The surface this nanobody covers on its target, a bacterial DUF1330 domain-containing protein, is the side of a helix, the loop leading into it, and a nearby strand running into another loop.

Target sequence: MAAYALAHMHSVDFGPQIIEYLERIDATLDDFGGRFIVHGNPIELIEGSWDGNLIIIEFPDLERARAWYDSPQYQEILPLRTENSVSDTLLVGGMPDGYRGADSLKH

Starting nanobody: EVQLVESGGGLVQPGRSLTLSCAASGFTVGYAIMGWYRQAPGKQRELVAAIWMENTYAADSVKGRFTISRDNAKNSIYLQMNSLRPEDTALYYCAATLLDSGGQTYWGQGTQVTVSS

Every structure and outcome here is computed, and none has been confirmed by experiment. Residues are numbered sequentially along each chain, without an antibody numbering scheme.

At the start, the binder's CDR2 loop gathers A50, W52, N55 and Y57 around target F14, with Y57 also lying against target G15 and P16. Target L22 meets the binder's W52, I33 of CDR1 and L99 of CDR3, and I33 also reaches target I19.

What does the swap T105R, in CDR3, do to the starting design? The modelled interface improves, and this becomes the current lead. Threonine only grazes target E23, whereas the longer, positively charged arginine forms a salt bridge with it, the likely source of the gain. The binder's framework residue L47 also settles against target P16.

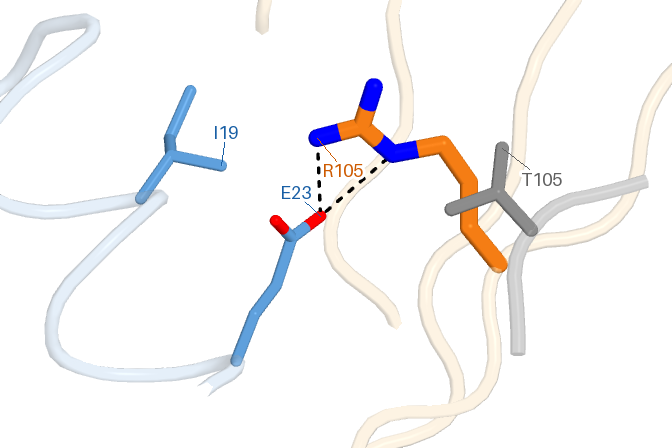
T105R beside target I19 and E23, with the old side chain gray, the new one orange and target residues blue. Each close-up shows one of several predicted models, with close polar atoms joined by dashes; only those that persist from model to model count as bonds in the text.

How does the current lead respond to A50V, W52V and Y57T in CDR2, together with L99H in CDR3? Predicted binding is far weaker, and the swaps are dropped. The original residues cover target F14, G15, P16 and L22. The variant cannot be placed reliably on the target, so its contacts are unknown. Removing two aromatic side chains from a nonpolar patch is plausibly costly, but this step cannot single out a cause.

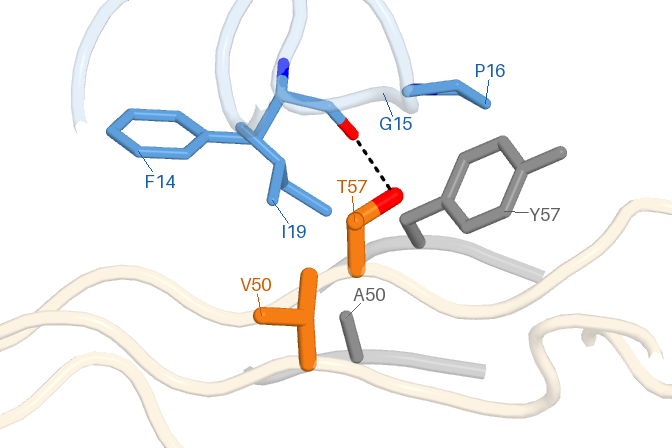
Y57T and A50V with target F14, G15, P16 and I19.

What follows from I33V in CDR1? The prediction hardly moves, and I33 stays. Isoleucine touches target I19 and L22, while valine, one carbon smaller, keeps only I19. The lost contact may matter little because binder W52 and L99 still cover L22.

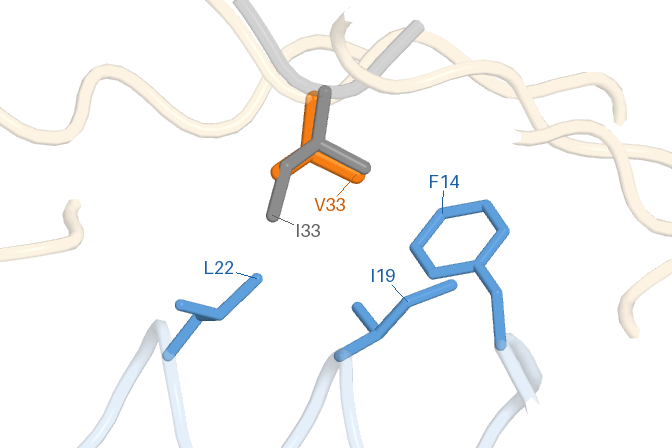
I33V near target F14, I19 and L22.

Where does R105N take the design? The modelled interface deteriorates, so R105 is retained. The short, neutral asparagine only brushes target E23, and the salt bridge is gone. Binder L47 also leaves target P16, while binder W52 gains a contact with target H39. With both threonine and asparagine trailing arginine, charge and reach appear to count for more here than polarity alone.

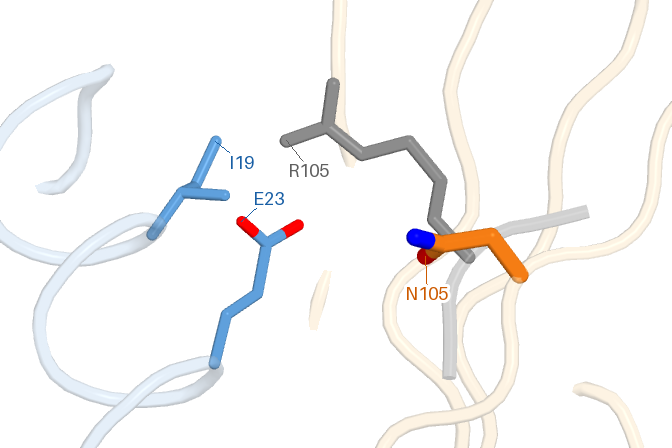
R105N alongside target I19 and E23.

What is the effect of Y57W in CDR2? Predicted binding is about the same, and the current lead keeps its tyrosine. Tryptophan lies against the same target residues, F14, G15 and P16, so its larger ring system finds no new partner.

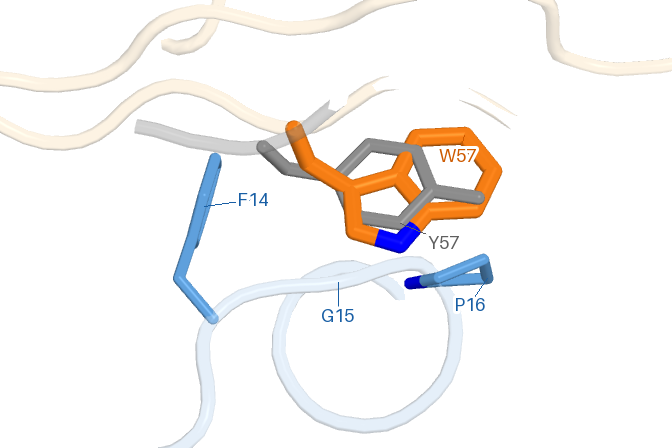
Y57W with target F14, G15 and P16.

And what of Y57F? The predicted effect is neutral, and Y57 again remains. Phenylalanine preserves the contacts with target F14, G15 and P16 without tyrosine's hydroxyl. All three aromatic residues perform alike, which suggests that this stretch of the target mainly needs a flat ring to rest against.

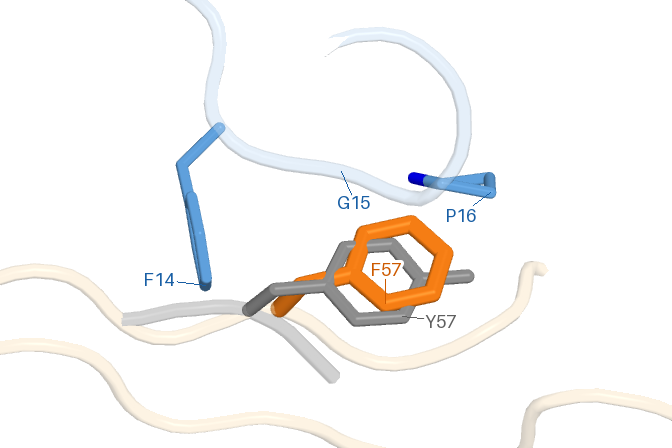
Y57F with target F14, G15 and P16.

How does G103S, in CDR3, fare? The modelled interface holds level, and the swap is not adopted. Glycine sits at the fringe of target E23 and D26, while serine presses against E23 and hydrogen-bonds to its backbone. An exposed hydrogen bond often just replaces one made with water, which may be why it brings no clear gain.

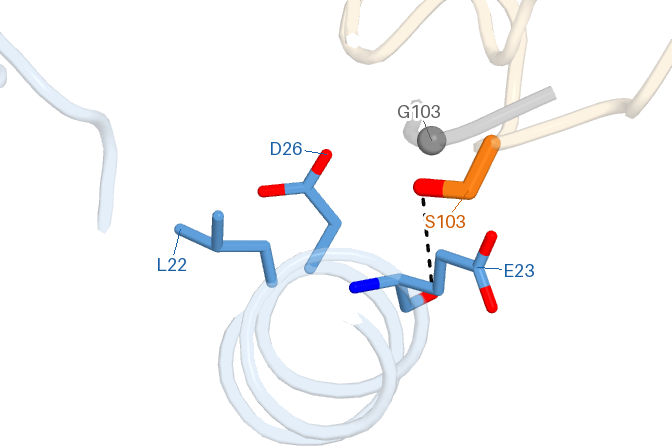
G103S near target L22, E23 and D26.

What happens with W52V on its own? The predicted effect is negative, and W52 stays. Tryptophan spans target F14 and L22, but valine reaches only F14. Binder A50 also loses target F14, and binder L99 loses target L22. The large ring therefore seems to support its neighbors' packing as well as its own.

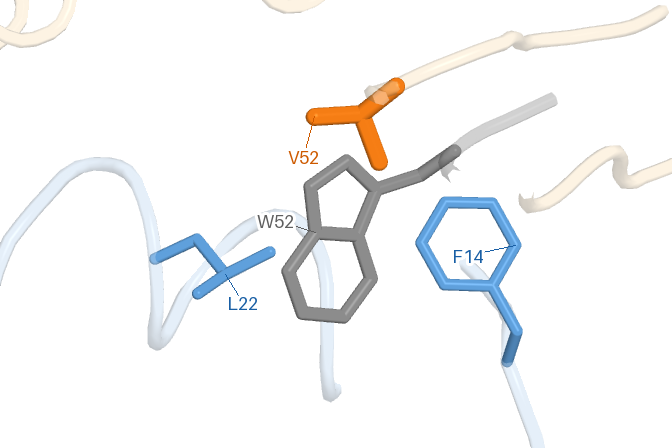
W52V with target F14 and L22.

What does M53H, in CDR2, do? Predicted binding is essentially unchanged, so the current lead stands. Methionine skims target H39 and G40, and histidine skims only G40. Neither engages the target closely, which fits the level result.

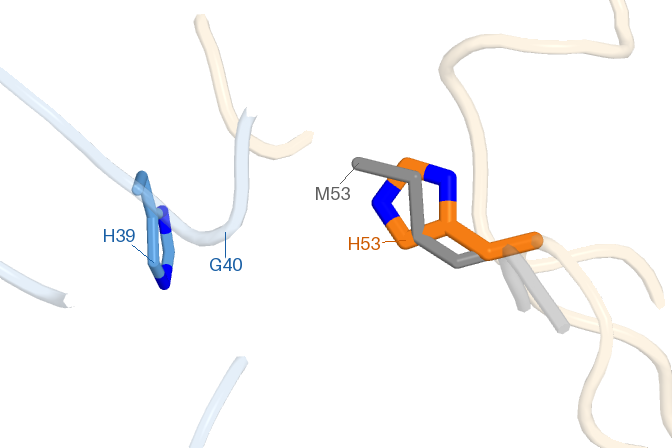
M53H beside target H39 and G40.

How about M53R at the same position? Predicted binding is stronger, and R53 joins R105 in the current lead. In place of methionine's glancing contacts, arginine hydrogen-bonds to the backbone of target H39 and G40 and rests on G40. Its long side chain, tipped with hydrogen-bond donors, suits exposed backbone oxygens, although this step does not establish that those bonds cause the gain.

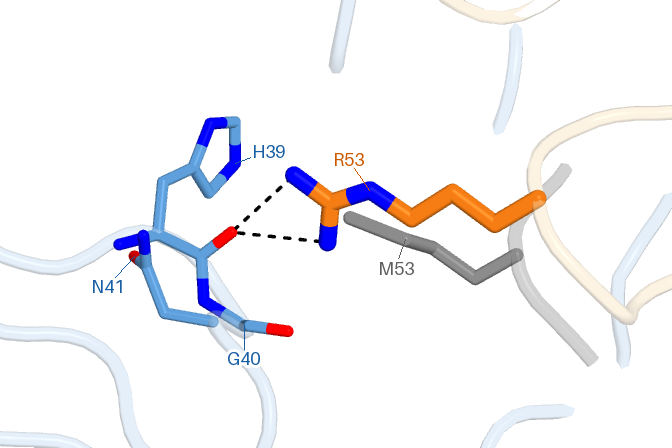
M53R beside target H39, G40 and N41.

What comes of W52Y? The modelled interface neither improves nor deteriorates appreciably, and the current lead keeps W52. Like tryptophan, tyrosine touches both target F14 and L22. Set beside the valine result, this suggests that the position needs a side chain large enough to bridge the two, and that either ring serves.

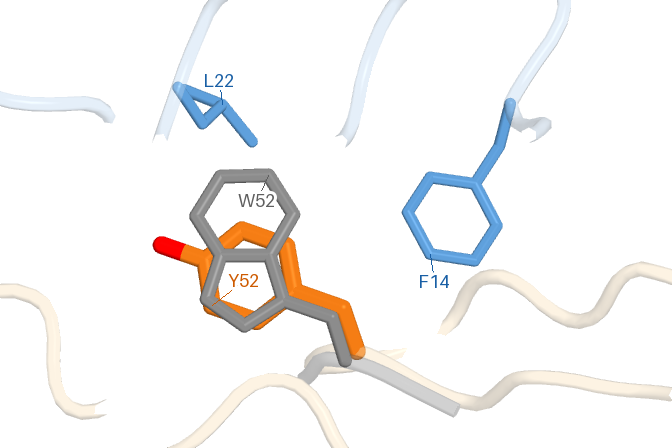
W52Y with target F14 and L22.

What if one step combines I33V in CDR1, Y57L in CDR2, and T97K and R105V in CDR3? The predicted effect is strongly negative, and none is kept. No dependable binding arrangement emerges, so only the old contacts offer clues. Binder I33 and Y57 provide nonpolar packing, while T97 hydrogen-bonds to target E23 and R105 pairs with its charge. Replacing both partners of E23 along with the ring at 57 could explain the loss. I33V is tolerated alone, but the contributions here cannot be separated.

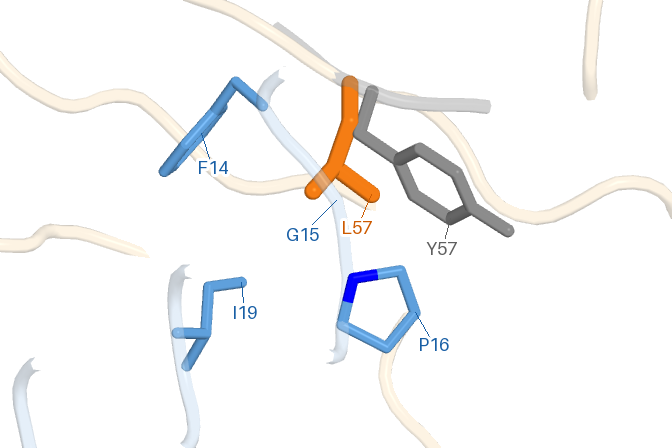
Y57L with target F14, G15, P16 and I19.

How does G103S fare now that the binder carries R53? Once more, predicted binding stays about level, and glycine remains. Serine again turns a faint touch on target E23 into closer packing and a backbone hydrogen bond. In both backgrounds, added contact fails to yield a better design.

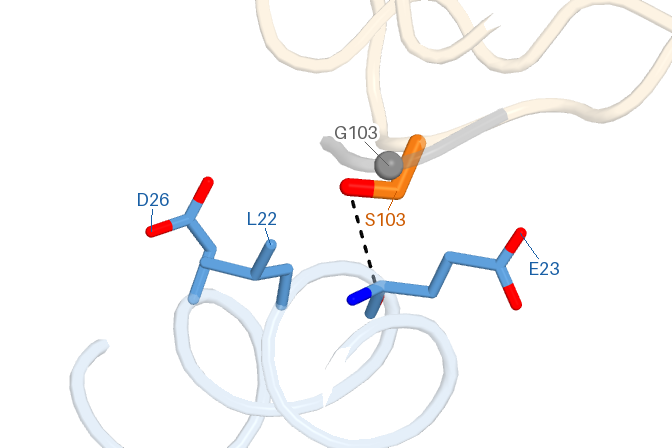
G103S alongside target L22, E23 and D26.

What results from N55L in CDR2? The predicted effect is negligible, and the swap is set aside. Asparagine and leucine both lean on target F14. A nonpolar side chain might seem the natural partner for that ring, but here it shows no advantage by itself.

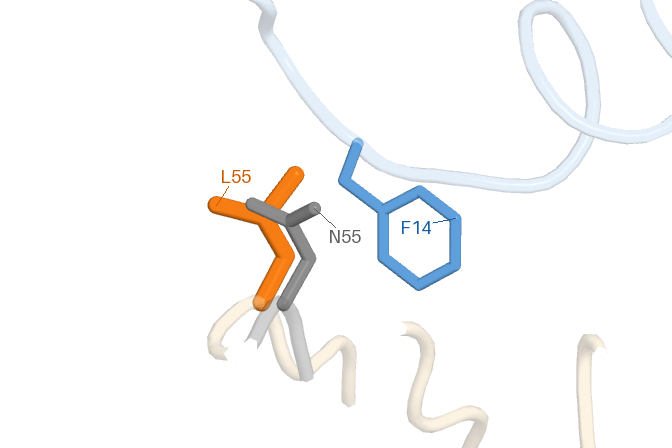
N55L next to target F14.

How does the design respond to R53D? The modelled interface comes out about equal, and R53 stays in place. Aspartate gives up the backbone hydrogen bonds to target H39 and G40 and makes no lasting contact of its own, while binder I33 picks up target F14. That new packing might compensate, but the contacts do not clearly explain the result, and arginine's hydrogen bonds cannot be called essential.

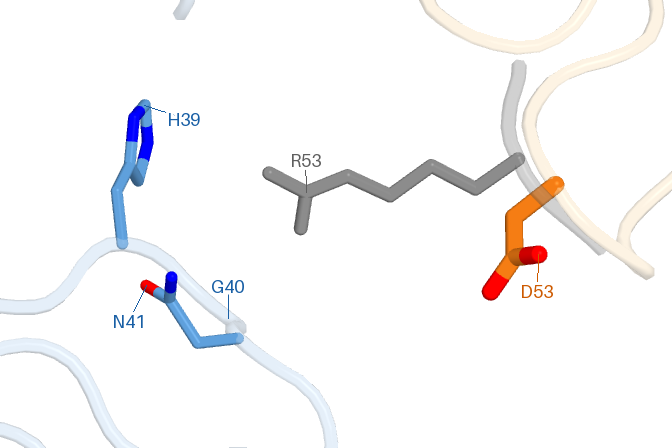
R53D near target H39, G40 and N41.

What do W52Y, N55L and T56I in CDR2 do together with T97S in CDR3? The modelled interface improves, and all four enter the current lead. The contacts do not reveal why, since they are unchanged: Y52 spans target F14 and L22, L55 rests on F14, I56 only grazes it, and S97 keeps the packing and hydrogen bond with target E23. W52Y and N55L are each neutral alone, so the gain may come from the other swaps or from the combination.

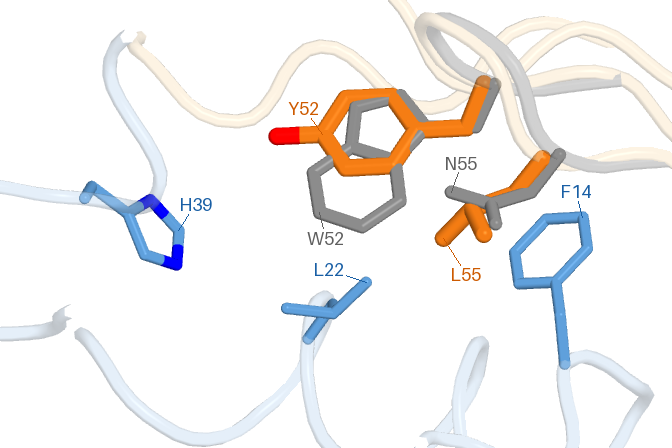
W52Y and N55L with target F14, L22 and H39.

What is the outcome of R53D and Y57L in CDR2, combined with G102Q and G103D in CDR3? Predicted binding is much weaker, and the current lead is unchanged. D53 loses the bonds to target H39 and G40, and L57 holds target F14 and G15 but lets go of P16. Both glycines border target E23 and D26; after the swaps, Q102 has no stable contact and D103 brushes target E23 and R24. Binder L99 gains contact with E23. A negative charge near this acidic patch and the missing ring at 57 are plausible causes, though neither is tested alone.

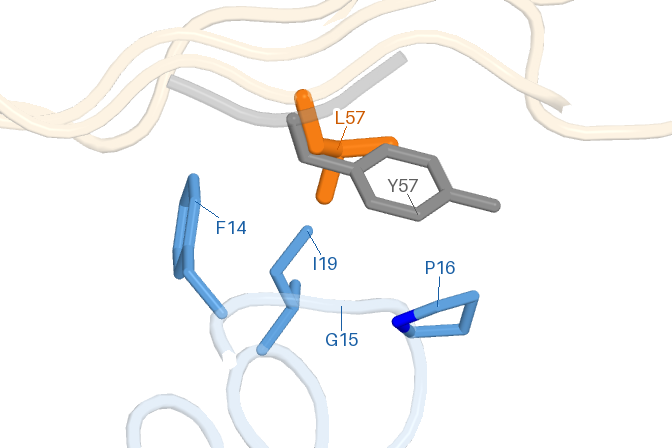
Y57L near target F14, G15, P16 and I19.

The best design overall carries W52Y, M53R, N55L, T56I, T97S and R105 in place of T105. Its predicted binding is far stronger than that of the starting nanobody, and its interface is modelled with moderate confidence.

Its sequence: EVQLVESGGGLVQPGRSLTLSCAASGFTVGYAIMGWYRQAPGKQRELVAAIYRELIYAADSVKGRFTISRDNAKNSIYLQMNSLRPEDTALYYCAASLLDSGGQRYWGQGTQVTVSS

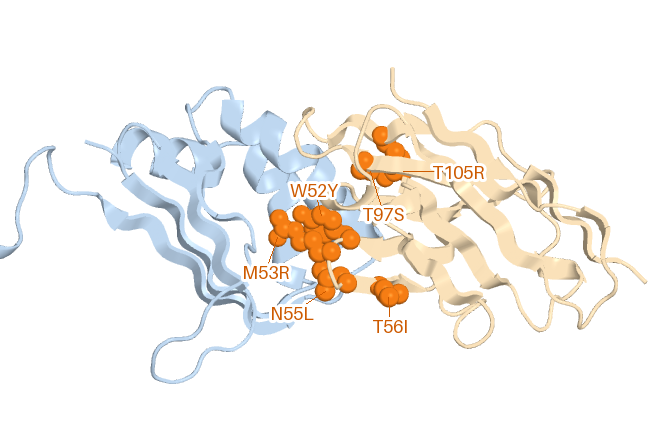
The whole final complex, with the target pale blue, the binder pale orange and side chains that differ from the start as orange spheres.

Against this target, the predictions favor a binder that covers the nonpolar patch of F14, P16, I19 and L22. On the binder, that means tryptophan or tyrosine at 52 and an aromatic ring at 57, supported by I33, L47, A50 and L99. They also favor meeting target E23 with arginine at 105, alongside a small hydroxyl-bearing residue at 97. Arginine at 53 reaches the target backbone at H39 and G40 and outperforms methionine, though aspartate does about as well as arginine. Y52, L55, I56 and S97 are favored as a set.

The predictions argue against shrinking binder position 52 to valine, giving up the salt bridge at 105, and combinations that remove the ring at 57 while altering other interface positions.